# Reading a nanobody interface, substitution by substitution

The starting design was a nanobody that sat with all three CDR loops against a response regulator from Chloroflexota. Its structures, and every effect on binding described here, were computed predictions rather than measurements.

Target sequence: MTRVLYIEDDFNNRVLVKRVLMAEGFEVEEADNAIDGIEMAKSNPPDIILMDISMPEMDGVTATQQIRSLPGIADLPIVAVTANAMQGDKEAFLGAGCDGYISKPIDIDTFVDQVRQFLK

Starting nanobody: QVQLQESGGGLVQPGGSLRLSCAASGFTADIYVMSWVRQAPGEGREWVSYILGIDGSTYYARSVKGRFTIARDNVKNTLYLLMDSLKSDDTAVYYCARTDLNEETGRPNTHWGQGTQVTVSS

Folding the sequences together gives this model.
């Protein structure tokens, strides 16, 4: 069973993404902030992290950098899932070591396939 | 064809300085970062610093912050790493890299230079 950790502060986005992934057989855990998300990844490493870039206390760029510095989870696939963010936000994710980018709004017909391609 | 060519490596004493250069050509992606990554013998690659394509914002690994400076010249398409207060731990092959984002697929693609050796030894 593929395990996904989705780190996203917006409740409606968490509900939508979780429903779409669970309908396709994924096991989904969620965190509404980066600090809790990092601790969850340390305690029970997922197969992939889906990360929103715009979070209040610790943004997704900082969270990605912290995960990349932690032994044992530094190589986890991390994919940014966000609205068409400014070029600088996308570049900051690339620099922090993000493995991919999926834009919002999610396309229900393609989203799961997009997530699967980053697992390989 | 895309190319990255590093230069400026060499042998220096502890406390010394070096300037690395990386000439970049052939790249067309709008969303990208350029970075320096190093690899000591028998170790994995360690990122050192990166700079954003859009506005030149800079980021540094904790081990080099305050000693190294990444800079770029957009007219010459050249990336620099200015290394001061060098230590034996800085001995490694230093690679210039550019990571482009393919917006259609969401996939990053990293291009690597050939590397330049930096040796810090008395």
């Amino acid at each position: 069973m593929t395990r996904v950790l989705y780190i996203e502060d917006d409740f409606n986005n968490r509900v939508l993404v979780k429903r779409v992934l669970m309908a396709e057989g994924f096991e989904v855990e969620e965190a509404d902030n980066a600090i809790d998300g990092i601790e969850m990844a340390k305690s029970n490493p997922p197969d992939i992290i889906l990360m929103d870039i715009s979070m209040p206390e610790m943004d997704g760029v900082t969270a990605t950098q912290q995960i990349r510095s932690l032994p044992g989870i530094a190589d986890l696939p991390i994919v940014a899932v966000t609205a068409n963010a400014m070029q600088g936000d996308k570049e900051a994710f690339l620099g922090a070591g993000c493995d991919g980018y999926i834009s919002k709004p999610i396309d229900i017909d393609t989203f799961v396939d997009q997530v699967r391609q980053f697992l390989k | 064809q895309v190319q990255l060519q590093e230069s400026g490596g060499g042998l220096v004493q502890p406390g010394g300085s070096l300037r690395l250069s990386c000439a970049a050509s052939g790249f067309t992606a709008d969303i990208y970062v350029m970075s320096w990554v190093r690899q000591a013998p028998g170790e994995g690659r360690e990122w050192v610093s990166y700079i954003l394509g859009i506005d030149g914002s800079t980021y540094y690994a904790r081990s080099v912050k305050g000693r190294f400076t990444i800079a770029r010249d957009n007219v010459k398409n050249t990336l620099y790493l200015l290394m001061d207060s060098l230590k034996s731990d800085d001995t490694a092959v230093y690679y210039c890299a550019r990571t482009d984002l393919n917006e259609e697929t969401g996939r990053p693609n990293t291009h690597w230079g050939q590397g330049t050796q930096v040796t810090v030894s008395s």

CDR1 and CDR2 gathered around the target helix running from Gln87 to Ala96, with several backbone hydrogen bonds to its Glu91. CDR3 covered target Leu94 and reached toward target Asp99, Tyr101 and Gln117. Numbering is sequential along each chain, not by an antibody scheme. All substitutions were in the nanobody, and each mutant was built on and compared with the working design, the best so far.

## Mutant 1: I54R/G106Y

Ile54 lay against target Gln87 and Glu91, while Gly106 shared a backbone hydrogen bond with target Tyr101. The mutant scored far below the starting design. No reliable pose emerged, so the cause was uncertain, though tyrosine may have crowded a close approach between backbones.

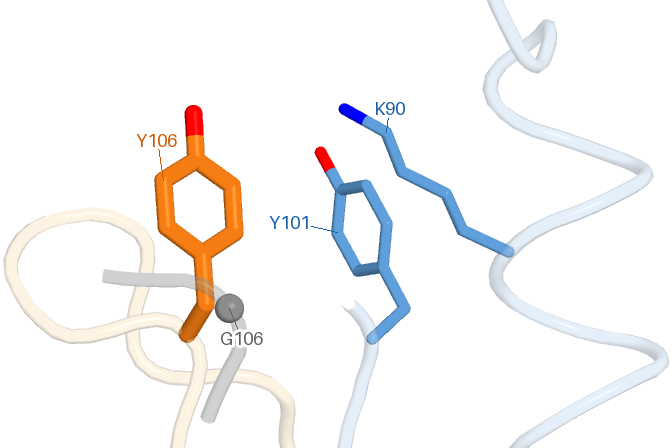
G106Y is shown near target Lys90 and Tyr101, with the old side chain gray, the new one orange and target residues blue. In every panel, a dashed line is a polar contact in that particular model; only those that persist from model to model count as bonds in the text.

## Mutant 2: I31R/I54N

Both isoleucines touched target Gln87 and Glu91, and Ile31 also met target Lys90. The predicted effect was strongly negative, and the nanobody could not be placed with confidence. Arginine may have been unwelcome beside that lysine, but neither substitution was tested alone.

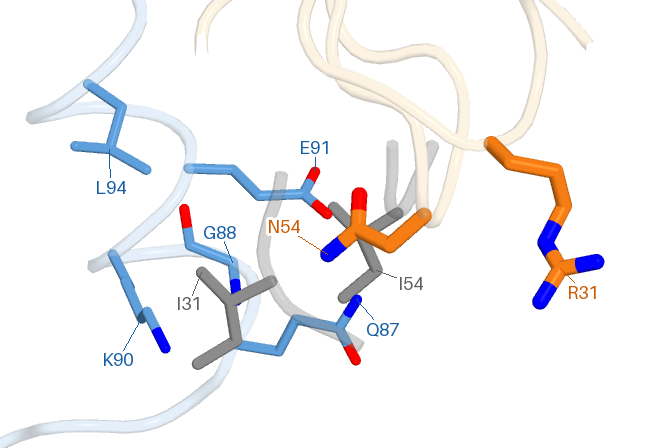
I31R and I54N appear with target Gln87, Lys90 and Glu91.

## Mutant 3: D30N/Y59F

Asp30 made a backbone hydrogen bond to target Gln87, and Tyr59 only grazed target Gln65 and Ala92. Predicted binding was essentially unchanged, and the pair was not kept. Asn30 preserved the bond, which presumably needed no particular side chain, while Phe59 made no lasting contact.

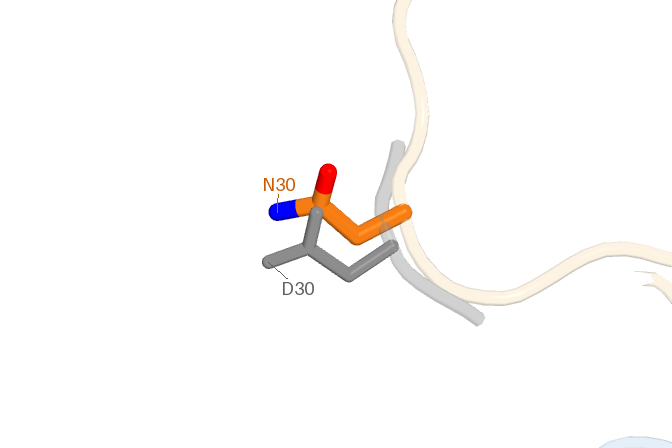
D30N is shown with no target residue near enough to draw.

## Mutant 4: Y50F/T105P

Tyr50 in CDR2 hydrogen-bonded to target Gln65 and rested on target Gly95 and Ala96. Thr105 in CDR3 brushed target Gln117 and Phe118. This mutant was a poorer predicted binder, with no dependable pose. Either the missing tyrosine hydroxyl or proline's restriction of the loop could have been responsible.

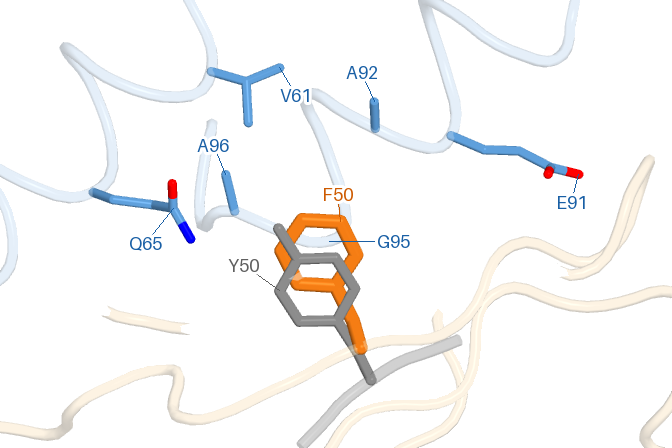
Y50F appears among target Gln65, Ala92, Gly95 and Ala96.

## Mutant 5: Y32E/Y50V

Tyr32 bonded through its backbone to target Glu91, and Tyr50 covered target Gly95 and Ala96. The pair was predicted to destabilize the complex greatly. The pose was unresolved, but valine may have left that patch uncovered, and the new glutamate may have repelled target Glu91.

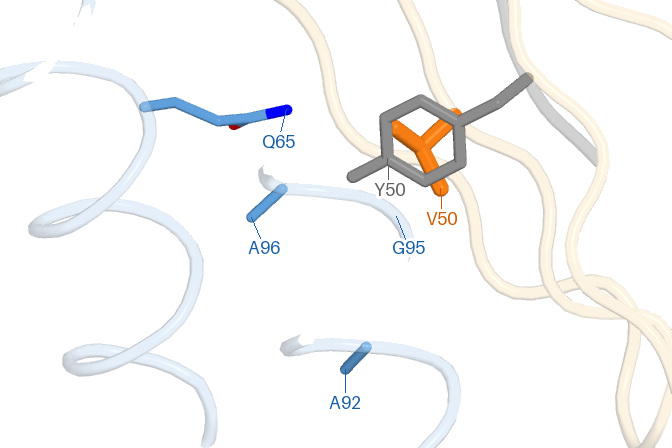
Y50V is drawn beside target Gln65, Gly95 and Ala96.

## Mutant 6: R107I/T110R

In CDR3, Arg107 lay against target Gln117 and bonded to its backbone, whereas Thr110 had no steady partner. The mutant scored above the starting design and became the working design.

Ile107 now nestled against target Gln117 and Phe118, and Arg110 hydrogen-bonded to the backbone of target Leu94 and Cys98. The pose shifted, bringing framework Trp47 onto target Ala96 and Gly97 while CDR1 lost contacts with target Gln87 and Lys90. Isoleucine's nonpolar surface and arginine's long reach to backbone carbonyls may both have helped.

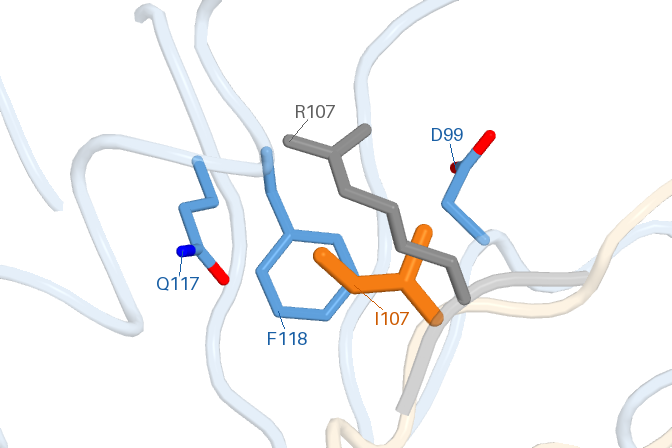
R107I is shown with target Asp99, Gln117 and Phe118.

## Mutant 7: L101F/I107F

The nanobody's Leu101 touched target Lys90, Glu91 and Leu94, and its Ile107 touched target Gln117 and Phe118. The predicted effect was negative. Phe101 traded target Glu91 for target Tyr101, and Phe107 kept only target Phe118. Flat, rigid rings may have fitted less well than branched side chains at one or both sites.

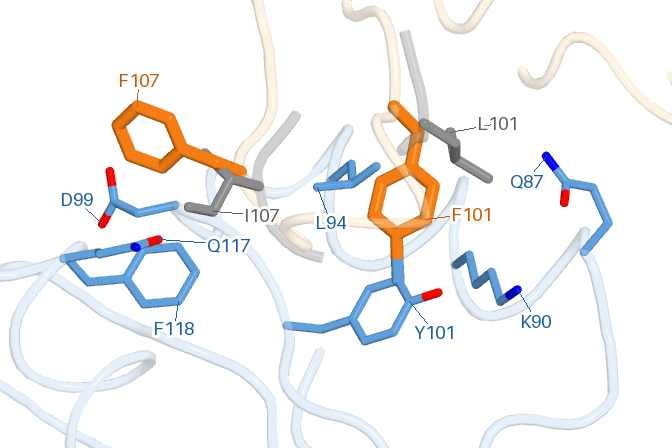
L101F and I107F appear with target Lys90, Leu94, Tyr101 and Phe118.

## Mutant 8: I54S

Ile54 leaned on target Gln87 and Glu91, with a backbone hydrogen bond to the latter. The mutant scored about level with the working design and was not adopted. Ser54 gave up the packing, kept the backbone bond and added a side-chain bond to target Glu91, while the nanobody's Gly53 lost its own bond there. Gains and losses apparently balanced.

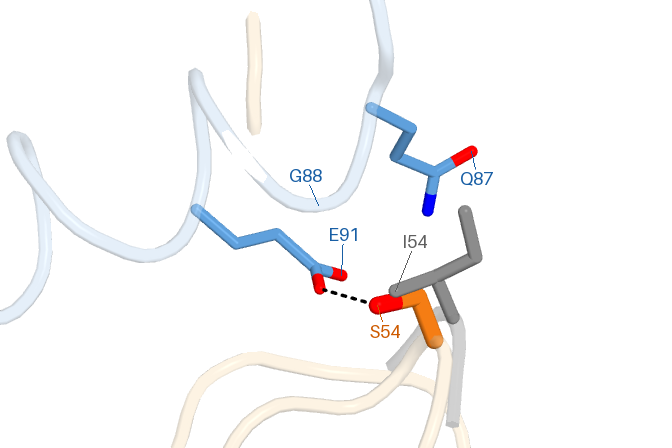
I54S is drawn beside target Gln87, Gly88 and Glu91.

## Mutant 9: L101W/N102W

Leu101 sat against target Lys90, Glu91 and Leu94, and the backbone of neighboring Asn102 bonded to target Tyr101. The result was a much poorer predicted binder with no trustworthy pose. Adjacent tryptophans were plausibly too bulky for this stretch of CDR3.

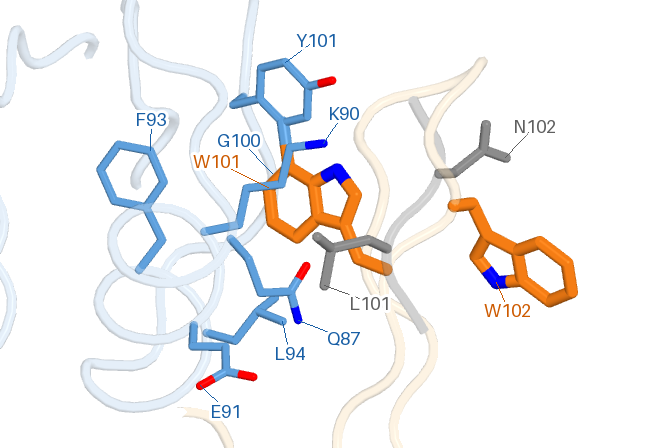
L101W and N102W are shown near target Lys90, Leu94 and Tyr101.

## Mutant 10: P108G

Pro108 in CDR3 rested on target Leu94 and Asp99. Its replacement was predicted to stabilize the complex and was carried forward.

Gly108 formed a backbone-to-backbone hydrogen bond with target Asp99. Proline lacks an amide hydrogen, so glycine probably supplied both a donor and the flexibility to position it. Framework Gly44 and Arg45 also gained backbone bonds to target Ser69 and Arg68, respectively. These gains apparently outweighed Tyr50 losing a bond to the backbone of target Ala92, and Arg110 approaching the like charge of target Arg68.

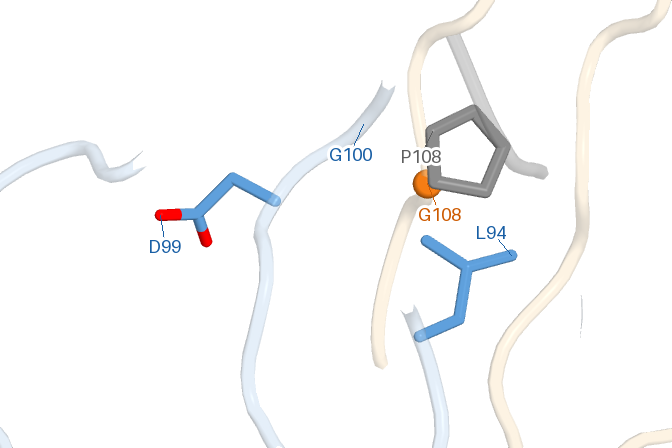
P108G appears with target Leu94, Asp99 and Gly100.

## Mutant 11: Y50L

Tyr50 by now lay across target Ala92, Gly95 and Ala96. With leucine there, the nanobody scored far below the working design and had no reliable placement. This single substitution suggested that the shallow surface formed by those small residues needed tyrosine's broad side chain, and that hydrophobicity alone was insufficient.

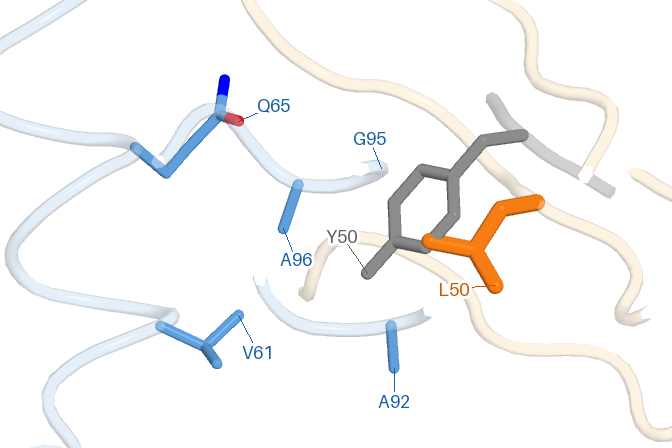
Y50L is shown against target Ala92, Gly95 and Ala96.

## Mutant 12: Y50M/R110Y

Tyr50 covered the same patch, while Arg110 bonded to the backbone of target Leu94 and Cys98 and formed a salt bridge with target Asp99. A large negative effect was predicted, and the pose was uncertain. Methionine lacked the ring and tyrosine the positive charge, so either could have been costly.

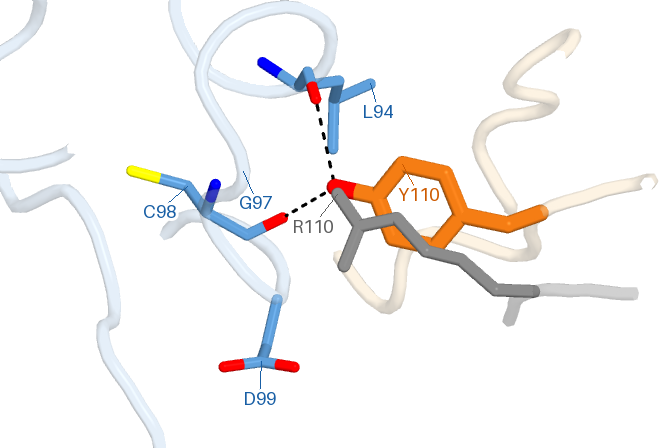
R110Y is drawn with target Leu94, Gly97, Cys98 and Asp99.

## Mutant 13: G53S/E103D

Gly53 in CDR2 offered target Glu91 a backbone hydrogen bond. Glu103 in CDR3 bonded to target Gln87 and paired with the charge of target Lys90. This mutant was a far better predicted binder and became the working design.

Ser53 kept the backbone bond and added a hydroxyl bond to target Glu91. Asp103 retained the salt bridge but exchanged target Gln87 for backbone and side-chain bonds to target Tyr101. In CDR1, Ile31 regained target Gln87, and Val33 settled onto target Leu94 and Gly95. Short polar side chains seemed to suit these close quarters, although their separate contributions were unknown.

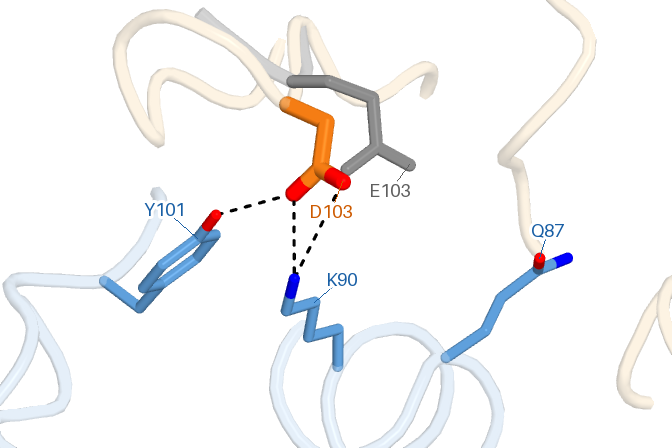
E103D appears beside target Gln87, Lys90 and Tyr101.

## Mutant 14: L101W/G106S

Leu101 contacted target Lys90, Leu94 and Tyr101, and Gly106 bonded to that tyrosine's backbone. The substitutions were predicted to destabilize the complex severely. Both new residues kept those contacts and even added packing. Elsewhere, however, Ser35 lost its bond to target Gly95, Tyr50 left target Ala92, and Leu52 left target Gly88. Extra bulk in CDR3 may have levered the other loops away from the helix.

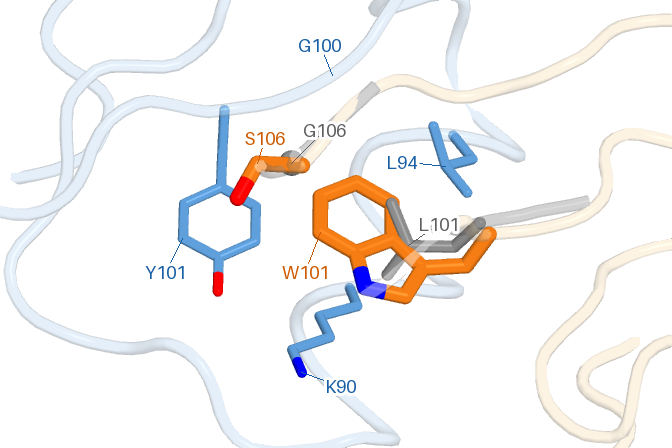
L101W and G106S are shown with target Lys90, Leu94, Gly100 and Tyr101.

## Mutant 15: S53Y/I54R

Ser53 held target Glu91 through both backbone and hydroxyl, and Ile54 lay against target Gln87 and Glu91. The mutant scored below the working design. Both backbone bonds survived, but the hydroxyl bond vanished and Arg54 packed only against target Gln87. Val33 and Leu52 also lost contact with target Glu91 and Gly88, respectively, suggesting that the larger residues loosened the fit.

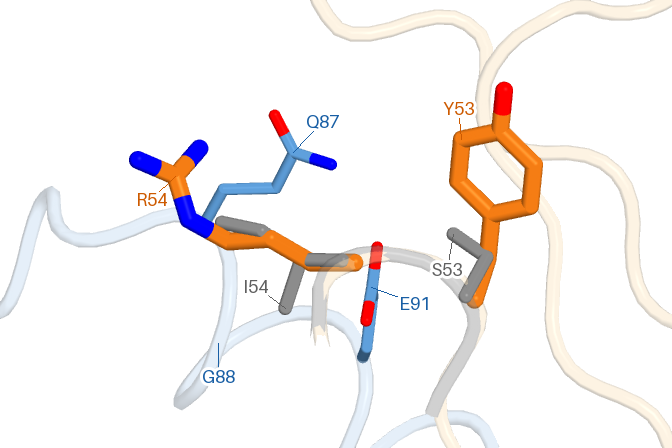
S53Y and I54R appear near target Gln87, Gly88 and Glu91.

## Mutant 16: G106M/G108K

Gly106 and Gly108 paired with the backbone of target Tyr101 and Asp99, respectively. The predicted effect was heavily negative. No convincing pose was obtained, but long side chains could have obstructed the close approach that this pairing required.

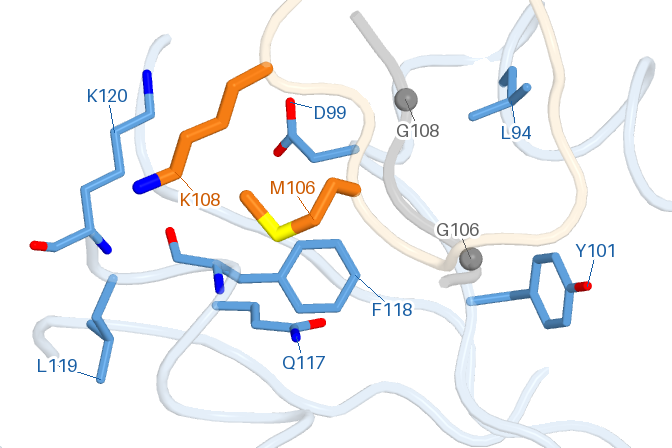
G106M and G108K, laid onto the earlier design's pose, are shown with target Leu94, Asp99, Tyr101 and Phe118.

## Mutant 17: G106R/I107L

Gly106 bonded to the backbone of target Tyr101, while Ile107 rested against target Gln117 and Phe118. The mutant was a far poorer predicted binder, and its placement was unresolved. Losing the glycine seemed the likelier cause, since every mutant that replaced it fared much worse, though always alongside another substitution.

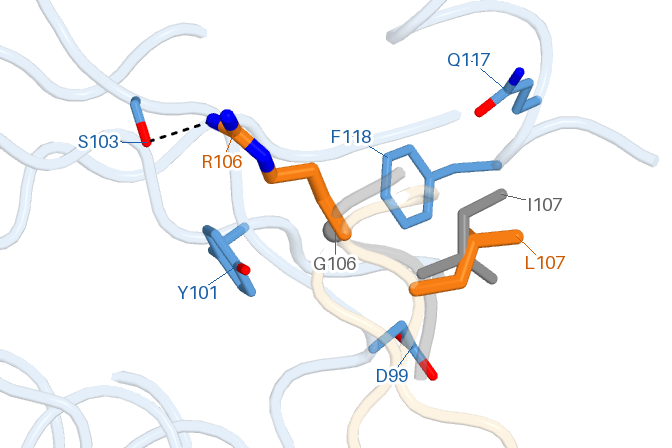
G106R and I107L are drawn with target Tyr101, Gln117 and Phe118.

## The final design and what the target wants

The best design overall was mutant 13, which carried G53S/E103D/R107I/P108G/T110R. It scored far above the start and had a confidently modeled interface.

Final nanobody: QVQLQESGGGLVQPGGSLRLSCAASGFTADIYVMSWVRQAPGEGREWVSYILSIDGSTYYARSVKGRFTIARDNVKNTLYLLMDSLKSDDTAVYYCARTDLNDETGIGNRHWGQGTQVTVSS

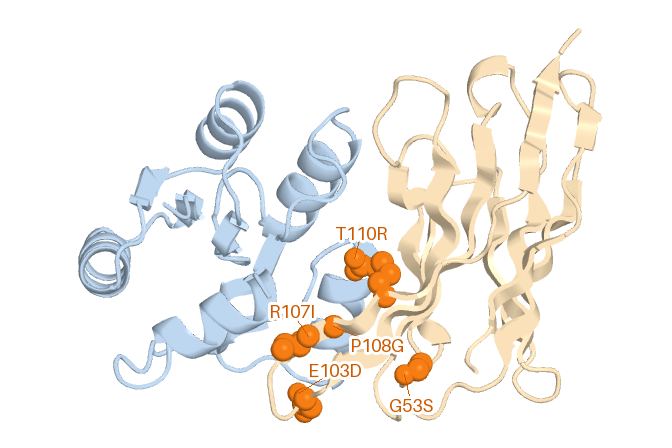
The whole final complex is shown with the target pale blue, the binder pale orange and the side chains that differ from the start as orange spheres.

Along the target helix, the predictions favored broad cover from the binder's Tyr50 over target Ala92, Gly95 and Ala96, and a small hydrogen-bond donor, Ser53, beside target Glu91. Binder position 54 accepted either isoleucine or serine.

In CDR3, they favored a medium aliphatic residue at 101 against target Leu94, a short acid at 103 for target Lys90 and Tyr101, a branched hydrophobe at 107 by target Phe118, and arginine at 110 for the target's backbone and Asp99. Glycines at 106 and 108 suited direct pairing with the target's backbone.

The preferences for binder Tyr50 and Gly108 were isolated by single substitutions, whereas the other preferences were inferred from pairs. Overall, the predictions argued against replacing the binder's Tyr50 or either of those glycines, putting aromatic bulk at 101, or enlarging 53 and 54 together.